User: The target is the uncharacterized protein slr1840 from Synechocystis sp.

Target sequence: MRQILIAPDSFKGTLSAGEVCQIALDVLAPEFDCVAHPLADGGEGTLEAIANNLDGQWQTVRVQGPLPDQTVDACYLWLPQEETAVIEMARASGLPLVPVGEHNPEIATSYGTGELITHAARRGAKQIQLAIGGSATNDAGLGLLMALGWQFLDSQGQSVGWGGQALGKVAEIIPPVLNAFPQVTVLCDVTNPFYGANGAAQVYAPQKGADPAMVQRLDQGLRHFARVVREFDGFEINFPRAGAAGGMGGGVAWALETKIESGFTAIAKLTQLEQAMAGCDLVITGEGCFDHQSPQGKVVGGVLELAKKINKPAIIVAGQCQLSQTVLPNVLKIFSLVGPDMPLEKALQHPQTALKKRLVQVKQYLIQSQN

Starting minibinder: SDEVEELAIQIKYLAKLIFYIANYLKRRGDKDAADKLRELAPRIHDLAEKFEETGNPEYLKQVAELVEEVAELIDEILEMAEKTGDPHLAKFAEWLAEFIEELAERLEK

Backbone model:
Amino acid sequence: MRQILIAPDSFKGTLSAGEVCQIALDVLAPEFDCVAHPLADGGEGTLEAIANNLDGQWQTVRVQGPLPDQTVDACYLWLPQEETAVIEMARASGLPLVPVGEHNPEIATSYGTGELITHAARRGAKQIQLAIGGSATNDAGLGLLMALGWQFLDSQGQSVGWGGQALGKVAEIIPPVLNAFPQVTVLCDVTNPFYGANGAAQVYAPQKGADPAMVQRLDQGLRHFARVVREFDGFEINFPRAGAAGGMGGGVAWALETKIESGFTAIAKLTQLEQAMAGCDLVITGEGCFDHQSPQGKVVGGVLELAKKINKPAIIVAGQCQLSQTVLPNVLKIFSLVGPDMPLEKALQHPQTALKKRLVQVKQYLIQSQN
Amino acid sequence: SDEVEELAIQIKYLAKLIFYIANYLKRRGDKDAADKLRELAPRIHDLAEKFEETGNPEYLKQVAELVEEVAELIDEILEMAEKTGDPHLAKFAEWLAEFIEELAERLEK
């Protein structure tokens, strides 16, 4: 009997990766031995995808929100067998937590994300996977670091305070004495540097509520902070990916010696995707991909590369699919939700129906190919 | 290799604390001591990176030697500051002594 690994991304805007897996199980499991392995790329749905694969404990902590007078109940995933915490910055310091009229990266703080890290460390985490997408902040991780005991002082010896507005005031840095600290890996696929034309402020601060004058002040603050860091220990903070999450990528890399890893790679390692795939005869993967201008799916691409590496056949189920996409030798067939019998708007309105219809066709294809 | 990576990160963080101590000493007017610490810190960081990459305990032994040099320098400064006291430097010296004990335990592996 053939075992099928079902390892999809979410069909963003329509179906979670877990829902895609469940529909595939419902259609295929009577005839085939199916194993669900929902995936994500470090963005929305990452904690849920990991929780579907591993025995995790949701931890809810009352922490500082992005606004100075705001507290939030933020959750992260504790994985005791792996001694690992998976933390999404956006749950404590994310833009969705800020009312639309109050978006302001000059005052938004990452302090609550630091409080989640502290809680996870006290829980026994030896490793932290920190997903930093969706942040409200442009503070270079100053808030996070202050929560860990770092002091950032102005020229008069006073705390610079929180937010992107604090960056330009930093004159002195005092690191804490840390007795034990988990290894922090930042999950990031953004390549922007710390400052400059392609930096955190210029590219991302506008969508966080910055007008052009504020963008210039935030970029100048990042440049100033970079200079202070260089004077402190010679570290060059303006490297690729350092601009992620308002400079968080650079700030924590410098201060905590973090590594930066793609979200898919980190999730695939943590959930043991390669081991799961090695135990199967066939992989079904997929993604929404309803926009022909979309970049390649990192989950689908990663699953296909792994399947090729260990010589496993693959089937792709996607929202829209062009035959001009890369066809690897191990890809048996590609099924598109959108087609003559399922126009784009109907597929978007009824994604469960569209997916189920294509999975019935996948089932029929697999039954016929066994002969 | 999780233990290697964990220790390497701690040693790299120690280098950051040494840079802070150097900057603190420079503000006190002890430029010679500050310059010595600023020479030692990047060497410690580089050895920690090599230890992280290879797992070779010889790099950890070299780290231990340099950390002992830092500790001796700080102890000399504390002895000279006996009449005025320096609780900030004393606190860092205590932490450093504990870290040296941890390094010695790890090297017995």
């Amino acid at each position: 009997m053939r075992q099928i690994l079902i390892a999809p991304d979410s069909f963003k805007g329509t179906l979670s990766a877990g829902e895609v897996c469940q529909i595939a199980l419902d259609v295929l499991a009577p005839e085939f031995d199916c194993v669900a392995h929902p995936l994500a790329d470090g963005g929305e749905g990452t904690l849920e995808a990991i929780a579907n694969n591993l025995d995790g404990q949701w931890q809810t902590v009352r922490v500082q929100g992005p606004l100075p007078d705001q507290t939030v109940d933020a959750c992260y995933l504790w994985l005791p067998q792996e001694e690992t915490a998976v933390i999404e910055m956006a749950r404590a310091s994310g833009l969705p937590l800020v009312p639309v009229g109050e978006h302001n990266p000059e005052i938004a703080t990452s302090y609550g994300t630091g409080e989640l890290i502290t809680h996870a460390a006290r829980r026994g985490a030896k490793q932290i996977q920190l997903a930093i997408g969706g942040s409200a902040t442009n503070d270079a991780g100053l808030g996070l670091l202050m929560a860990l005991g770092w002091q950032f002082l102005d020229s008069q010896g006073q705390s610079v305070g929180w937010g992107g507005q604090a960056l330009g005031k930093v004159a002195e840095i005092i690191p804490p004495v840390l007795n034990a600290f988990p290894q922090v890996t930042v999950l990031c696929d953004v390549t922007n540097p710390f400052y400059g034309a392609n930096g955190a402020a210029q590219v991302y601060a506008p969508q966080k509520g910055a007008d052009p004058a504020m963008v210039q002040r935030l970029d100048q603050g990042l440049r100033h902070f970079a200079r202070v860091v260089r004077e402190f220990d010679g570290f060059e903070i303006n490297f690729p990916r350092a601009g992620a999450a308002g400079g968080m990528g650079g700030g924590v890399a410098w201060a905590l010696e973090t590594k930066i890893e793609s979200g898919f790679t980190a999730i695939a390692k943590l959930t043991q995707l390669e081991q799961a795939m090695a135990g199967c005869d066939l992989v079904i993967t997929g993604e929404g991909c309803f926009d022909h201008q979309s970049p390649q799916g990192k989950v689908v691409g990663g699953v296909l590369e792994l399947a090729k590496k260990i010589n496993k056949p693959a089937i792709i189920v996607a929202g829209q699919c062009q035959l001009s996409q890369t066809v690897l030798p191990n890809v048996l067939k590609i099924f598109s939700l959108v087609g003559p019998d399922m126009p784009l708007e109907k597929a978007l309105q009824h994604p469960q129906t569209a997916l189920k219809k294509r999975l019935v066709q996948v089932k029929q294809y697999l039954i016929q190919s066994q002969n | 290799s999780d233990e290697v990576e964990e220790l390497a990160i701690q040693i790299k963080y120690l280098a950051k604390l040494i840079f802070y101590i150097a900057n603190y000493l420079k503000r006190r007017g002890d430029k010679d001591a500050a310059d010595k610490l600023r020479e030692l810190a990047p060497r410690i960081h580089d050895l920690a990176e090599k230890f992280e990459e290879t797992g070779n305990p010889e790099y950890l032994k070299q780290v231990a030697e340099l950390v002992e040099e830092v500790a001796e320098l700080i102890d000399e400064i504390l002895e000279m500051a006996e009449k005025t006291g320096d609780p900030h430097l004393a606190k860092f010296a205590e932490w450093l002594a504990e870290f040296i004990e941890e390094l010695a335990e790890r090297l017995e592996k």

Every structure and binding outcome here comes from computation, not experiment. Would R27->M likely compromise the binder's hold on the target?

Reply: Yes, R27->M is predicted to compromise it severely. On binder helix 1, R27 forms a salt bridge with target E172. Methionine has no charge to offer that acid, which may be why the variant finds no reliable placement. The starting design remains the current lead.

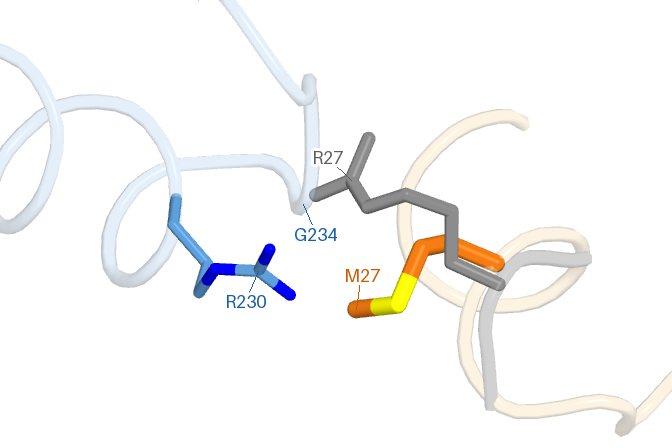
R27->M is shown with target R230 and G234, the earlier binder overlaid on the new pose, with the old side chain gray, the new one orange and target residues blue. Dashes in these pictures mark polar contacts in a single prediction; the description keeps to bonds found in a majority of the models.

User: Imagine the current lead with only E5->T changed. How would its affinity compare?

Reply: Predicted affinity is comparable. The helix 1 glutamate pairs with target K259, while the shorter, neutral threonine rests against target Q183. Binder I9 also picks up target F181, so the new packing may offset the lost salt bridge. E5 stays.

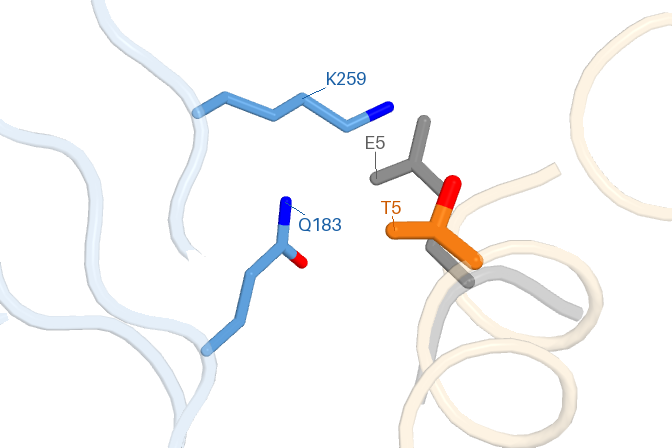
E5->T is shown with target Q183 and K259.

User: Give me a call on F19->M: keep, cut, or indifferent?

Reply: Cut; predicted binding worsens. Both side chains pack from helix 1 against target D233. Elsewhere, binder R38 loses its hydrogen bond to the backbone of target F232, though new contacts appear, including a salt bridge from binder E6 to target K126. These mixed changes do not settle the cause, but a rigid ring may support this target loop better than flexible methionine does. F19 stays.

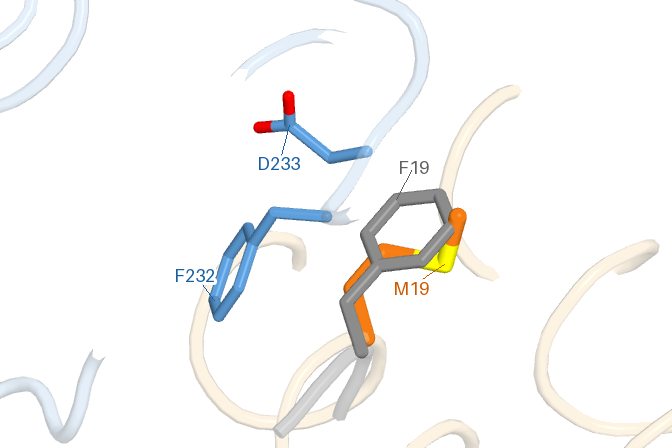
F19->M is shown with target F232 and D233.

User: Label R27->K as a gain, loss, or neutral for binding.

Reply: A slight predicted gain. Lysine keeps the positive charge but only grazes target E172, where arginine makes a salt bridge. The contacts do not explain the gain, though they suggest the bridge itself is dispensable. R27->K enters the current lead.

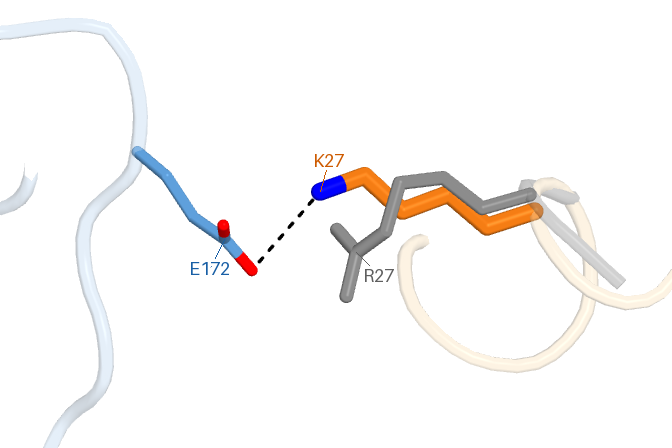
R27->K is shown with target E172.

User: Describe the binding consequence of E5->N.

Reply: None, as modelled. Asparagine gives up the salt bridge to target K259 and only brushes that residue and Q183. Binder Q10 gains a hydrogen bond to the backbone of target N179, while binder Y13 loses target L178. Again, the charge at position 5 seems optional. The current lead is unchanged.

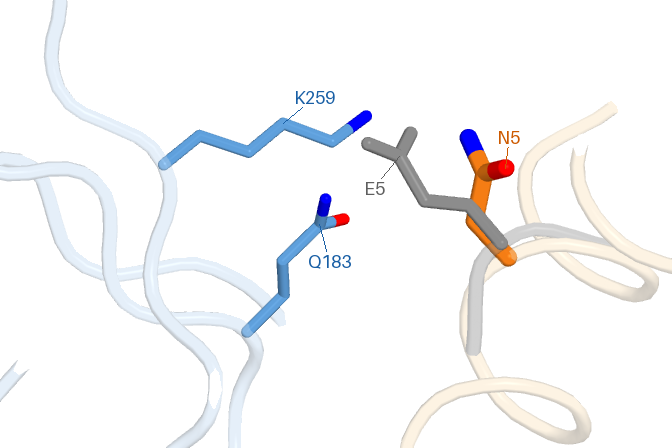
E5->N is shown with target Q183 and K259.

User: Would K12->H likely loosen the binder's hold?

Reply: Yes, the predicted hold is far weaker. Binder K12, on helix 1, lies against target E257, and with histidine the complex has no dependable pose. Histidine is shorter and mostly uncharged, so it probably suits this acidic spot poorly. The substitution is dropped.

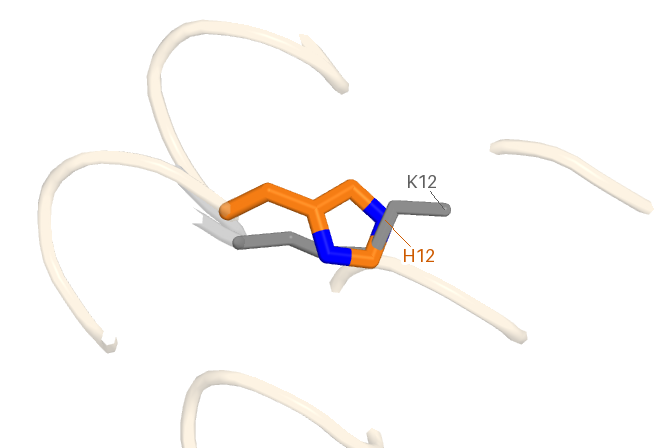
K12->H is shown with the earlier binder overlaid on the new pose and no target residue near enough to draw.

User: Picture a version differing from the current lead only by Y13->I. How does its affinity compare?

Reply: Its expected affinity is much lower. From helix 1, Y13 packs against target W150, L178 and F181 and hydrogen-bonds to the backbone of target P176. With isoleucine, the binder's placement becomes uncertain. This patch plausibly needs the ring's reach, the hydroxyl, or both, so Y13 stays.

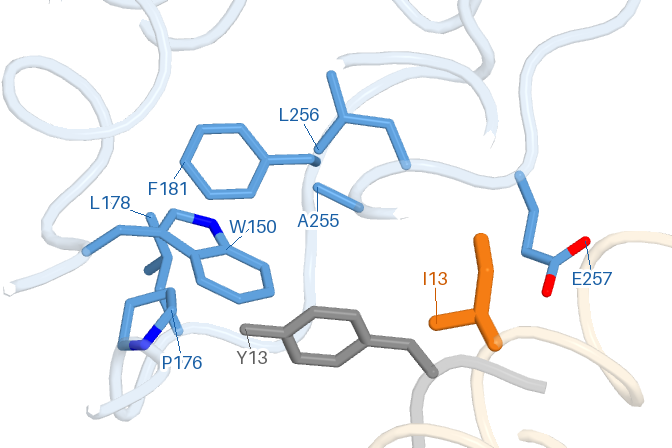
Y13->I is shown with target W150, P176, L178, F181, A255, L256 and E257.

User: Keep, cut, or indifferent on I9->E?

Reply: Cut; computed binding falls sharply. Binder I9, on helix 1, sits against target F181 and Q183, and the glutamate variant has no convincing docked arrangement. The likely cost is putting a charged group where a nonpolar side chain meets an aromatic ring. I9 stays.

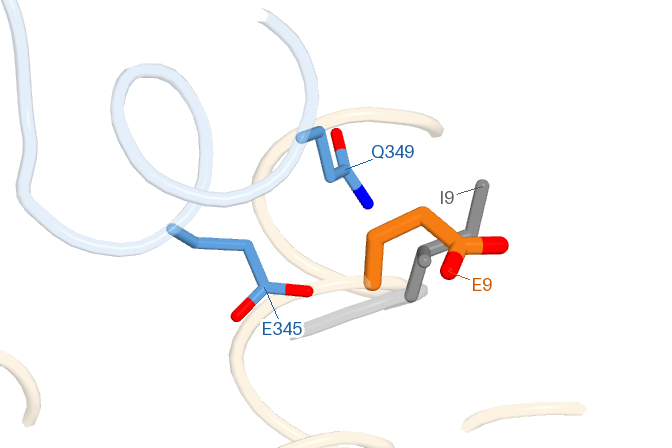
I9->E is shown with target E345 and Q349, the earlier binder overlaid on the new pose.

User: Is K27->E a gain, a loss, or neutral this round?

Reply: A large predicted loss. Lysine's light touch on target E172 gives way to a complex with no trustworthy pose. Repulsion between the two acids may contribute, but neutral methionine also fares badly here, so the shared explanation is probably the missing positive charge. K27 stays.

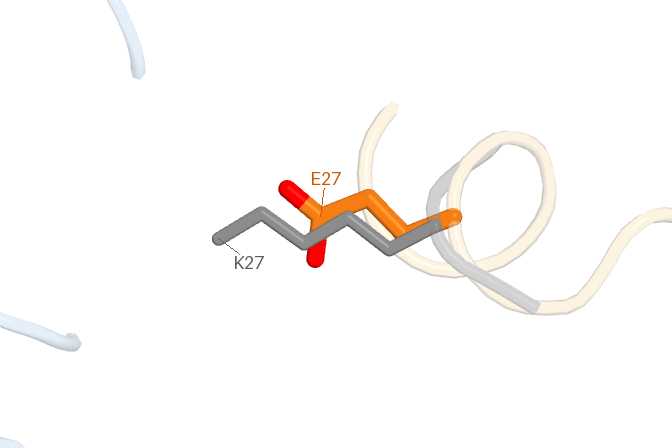
K27->E is shown with the earlier binder overlaid on the new pose and no target residue within drawing range.

User: What does K12->R do to binding?

Reply: Improvement, predicted to be slight. Lysine simply packs against target E257, whereas arginine also forms a salt bridge with it and a hydrogen bond to its backbone. The broad guanidinium group probably helps by reaching both at once. Binder K16 gains packing against the same glutamate, and binder H88 against target P176. K12->R joins R27->K in the current lead.

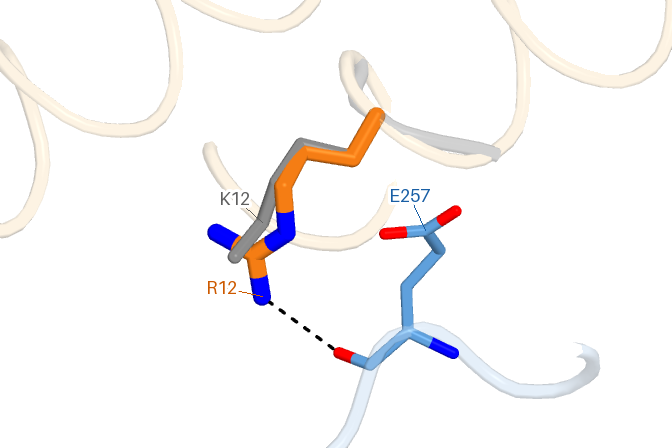
K12->R is shown with target E257.

User: Would W95->F likely compromise the hold?

Reply: Unlikely; the modelled hold stays about the same. On binder helix 4, W95 rests on target V177 and hydrogen-bonds to the backbone of target L178. Phenylalanine keeps only the packing. Other shifts may balance out: for example, binder L17 gains target V177, while binder E5 loses its bridge to target K259. The substitution is not carried forward.

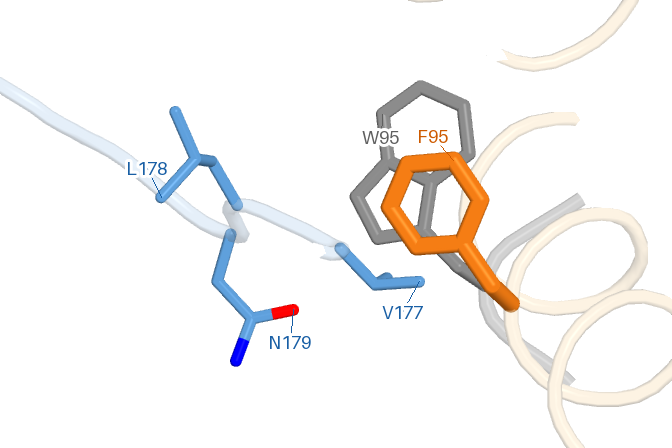
W95->F is shown with target V177, L178 and N179.

User: Suppose the only change to the current lead is W95->E. How would affinity compare?

Reply: Predicted affinity is higher. Glutamate still touches target V177, without the hydrogen bond to L178. Binder L17 and F92 now also meet that valine, and binder Y20 reaches target I173. Meanwhile, binder Y13 loses target F181, and binder H88 loses target P175 and P176. A flexible, polar side chain may let its neighbours settle around the loop better than either ring does. W95->E joins the current lead.

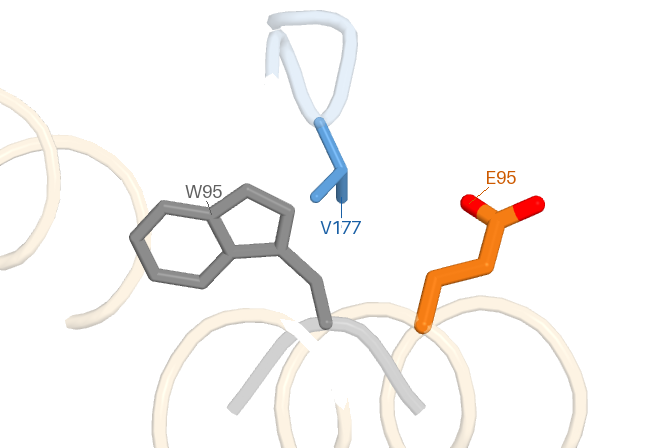
W95->E is shown with target V177, the earlier binder overlaid on the new pose.

User: What is your call on Y20->W: keep, cut, or indifferent?

Reply: Cut; predicted binding is far worse. On helix 1, Y20 packs against target I173, I174, P175 and F232. Tryptophan keeps the last three and hydrogen-bonds to the I173 backbone. Binder Q10 and K27 gain polar contacts, but binder D2, E5 and R12 lose hydrogen bonds to target Q127, Q183 and the E257 backbone, respectively. The larger ring may shift the helix and unseat its N-terminal end. Y20 stays.

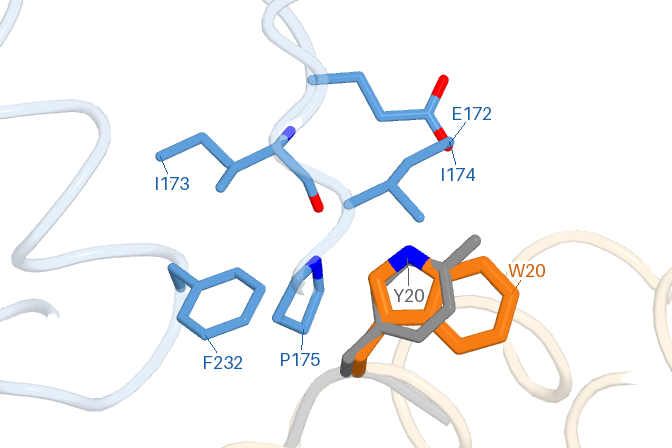
Y20->W is shown with target E172, I173, I174, P175 and F232.

User: How would you label H88->K: gain, loss, or neutral?

Reply: Neutral, by prediction. This helix 4 position trades packing against target I174 for a salt bridge with target E172. Binder Y13 regains target F181, but binder Y20 loses target I173 and binder R38 loses its bond to the target F232 backbone. The exchanges appear to cancel, and H88 stays.

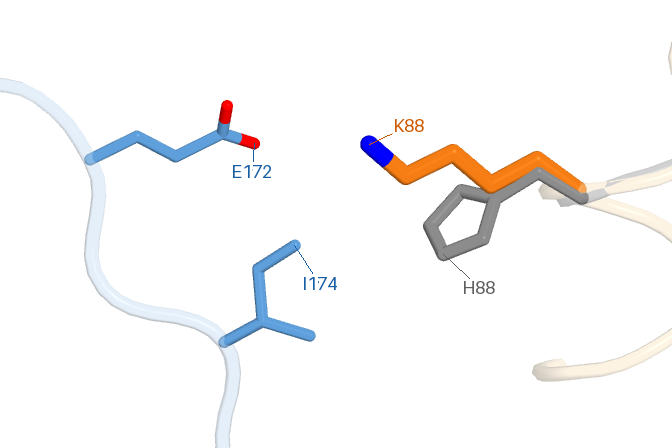
H88->K is shown with target E172 and I174.

User: Which design ranks best overall?

Reply: The K12->R/R27->K/W95->E variant, which has a confidently modelled interface and is predicted to bind far better than the start.

Its sequence: SDEVEELAIQIRYLAKLIFYIANYLKKRGDKDAADKLRELAPRIHDLAEKFEETGNPEYLKQVAELVEEVAELIDEILEMAEKTGDPHLAKFAEELAEFIEELAERLEK

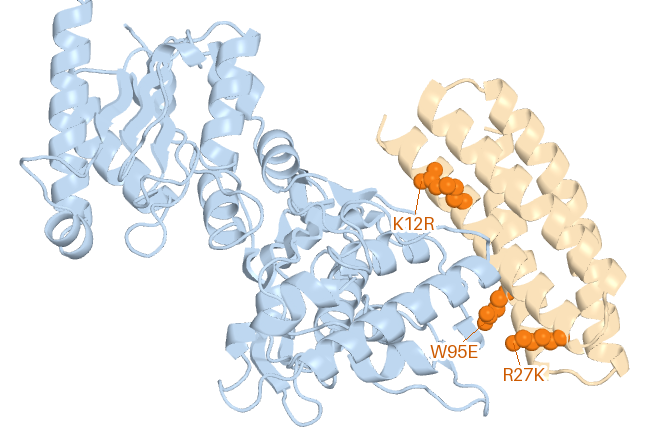
The whole final complex is shown with the target pale blue, the binder pale orange and the K12->R/R27->K/W95->E side chains as orange spheres.

User: What does this target want from a binder?

Reply: The predictions favor an interface carried by binder helix 1, combining positive charge with well-fitted nonpolar packing. Arginine is slightly preferred at binder position 12, facing target E257, and lysine at 27, in the vicinity of target E172. Binder K16 bridges target D233 and E257, although no round tests it.

For packing, they favor binder I9 against target Q183, Y13 against target W150 and L178, F19 against target F232 and D233, and Y20 against target I173 through P175. On helix 4, glutamate at 95 does better beside target V177 than either aromatic residue tried. Binder position 5 tolerates threonine or asparagine, and 88 tolerates lysine.

The predictions argue against losing the binder's positive charge at 12 or 27, placing an acid at 9, replacing the rings at 13 or 19 with nonaromatic side chains, and enlarging Y20 to tryptophan.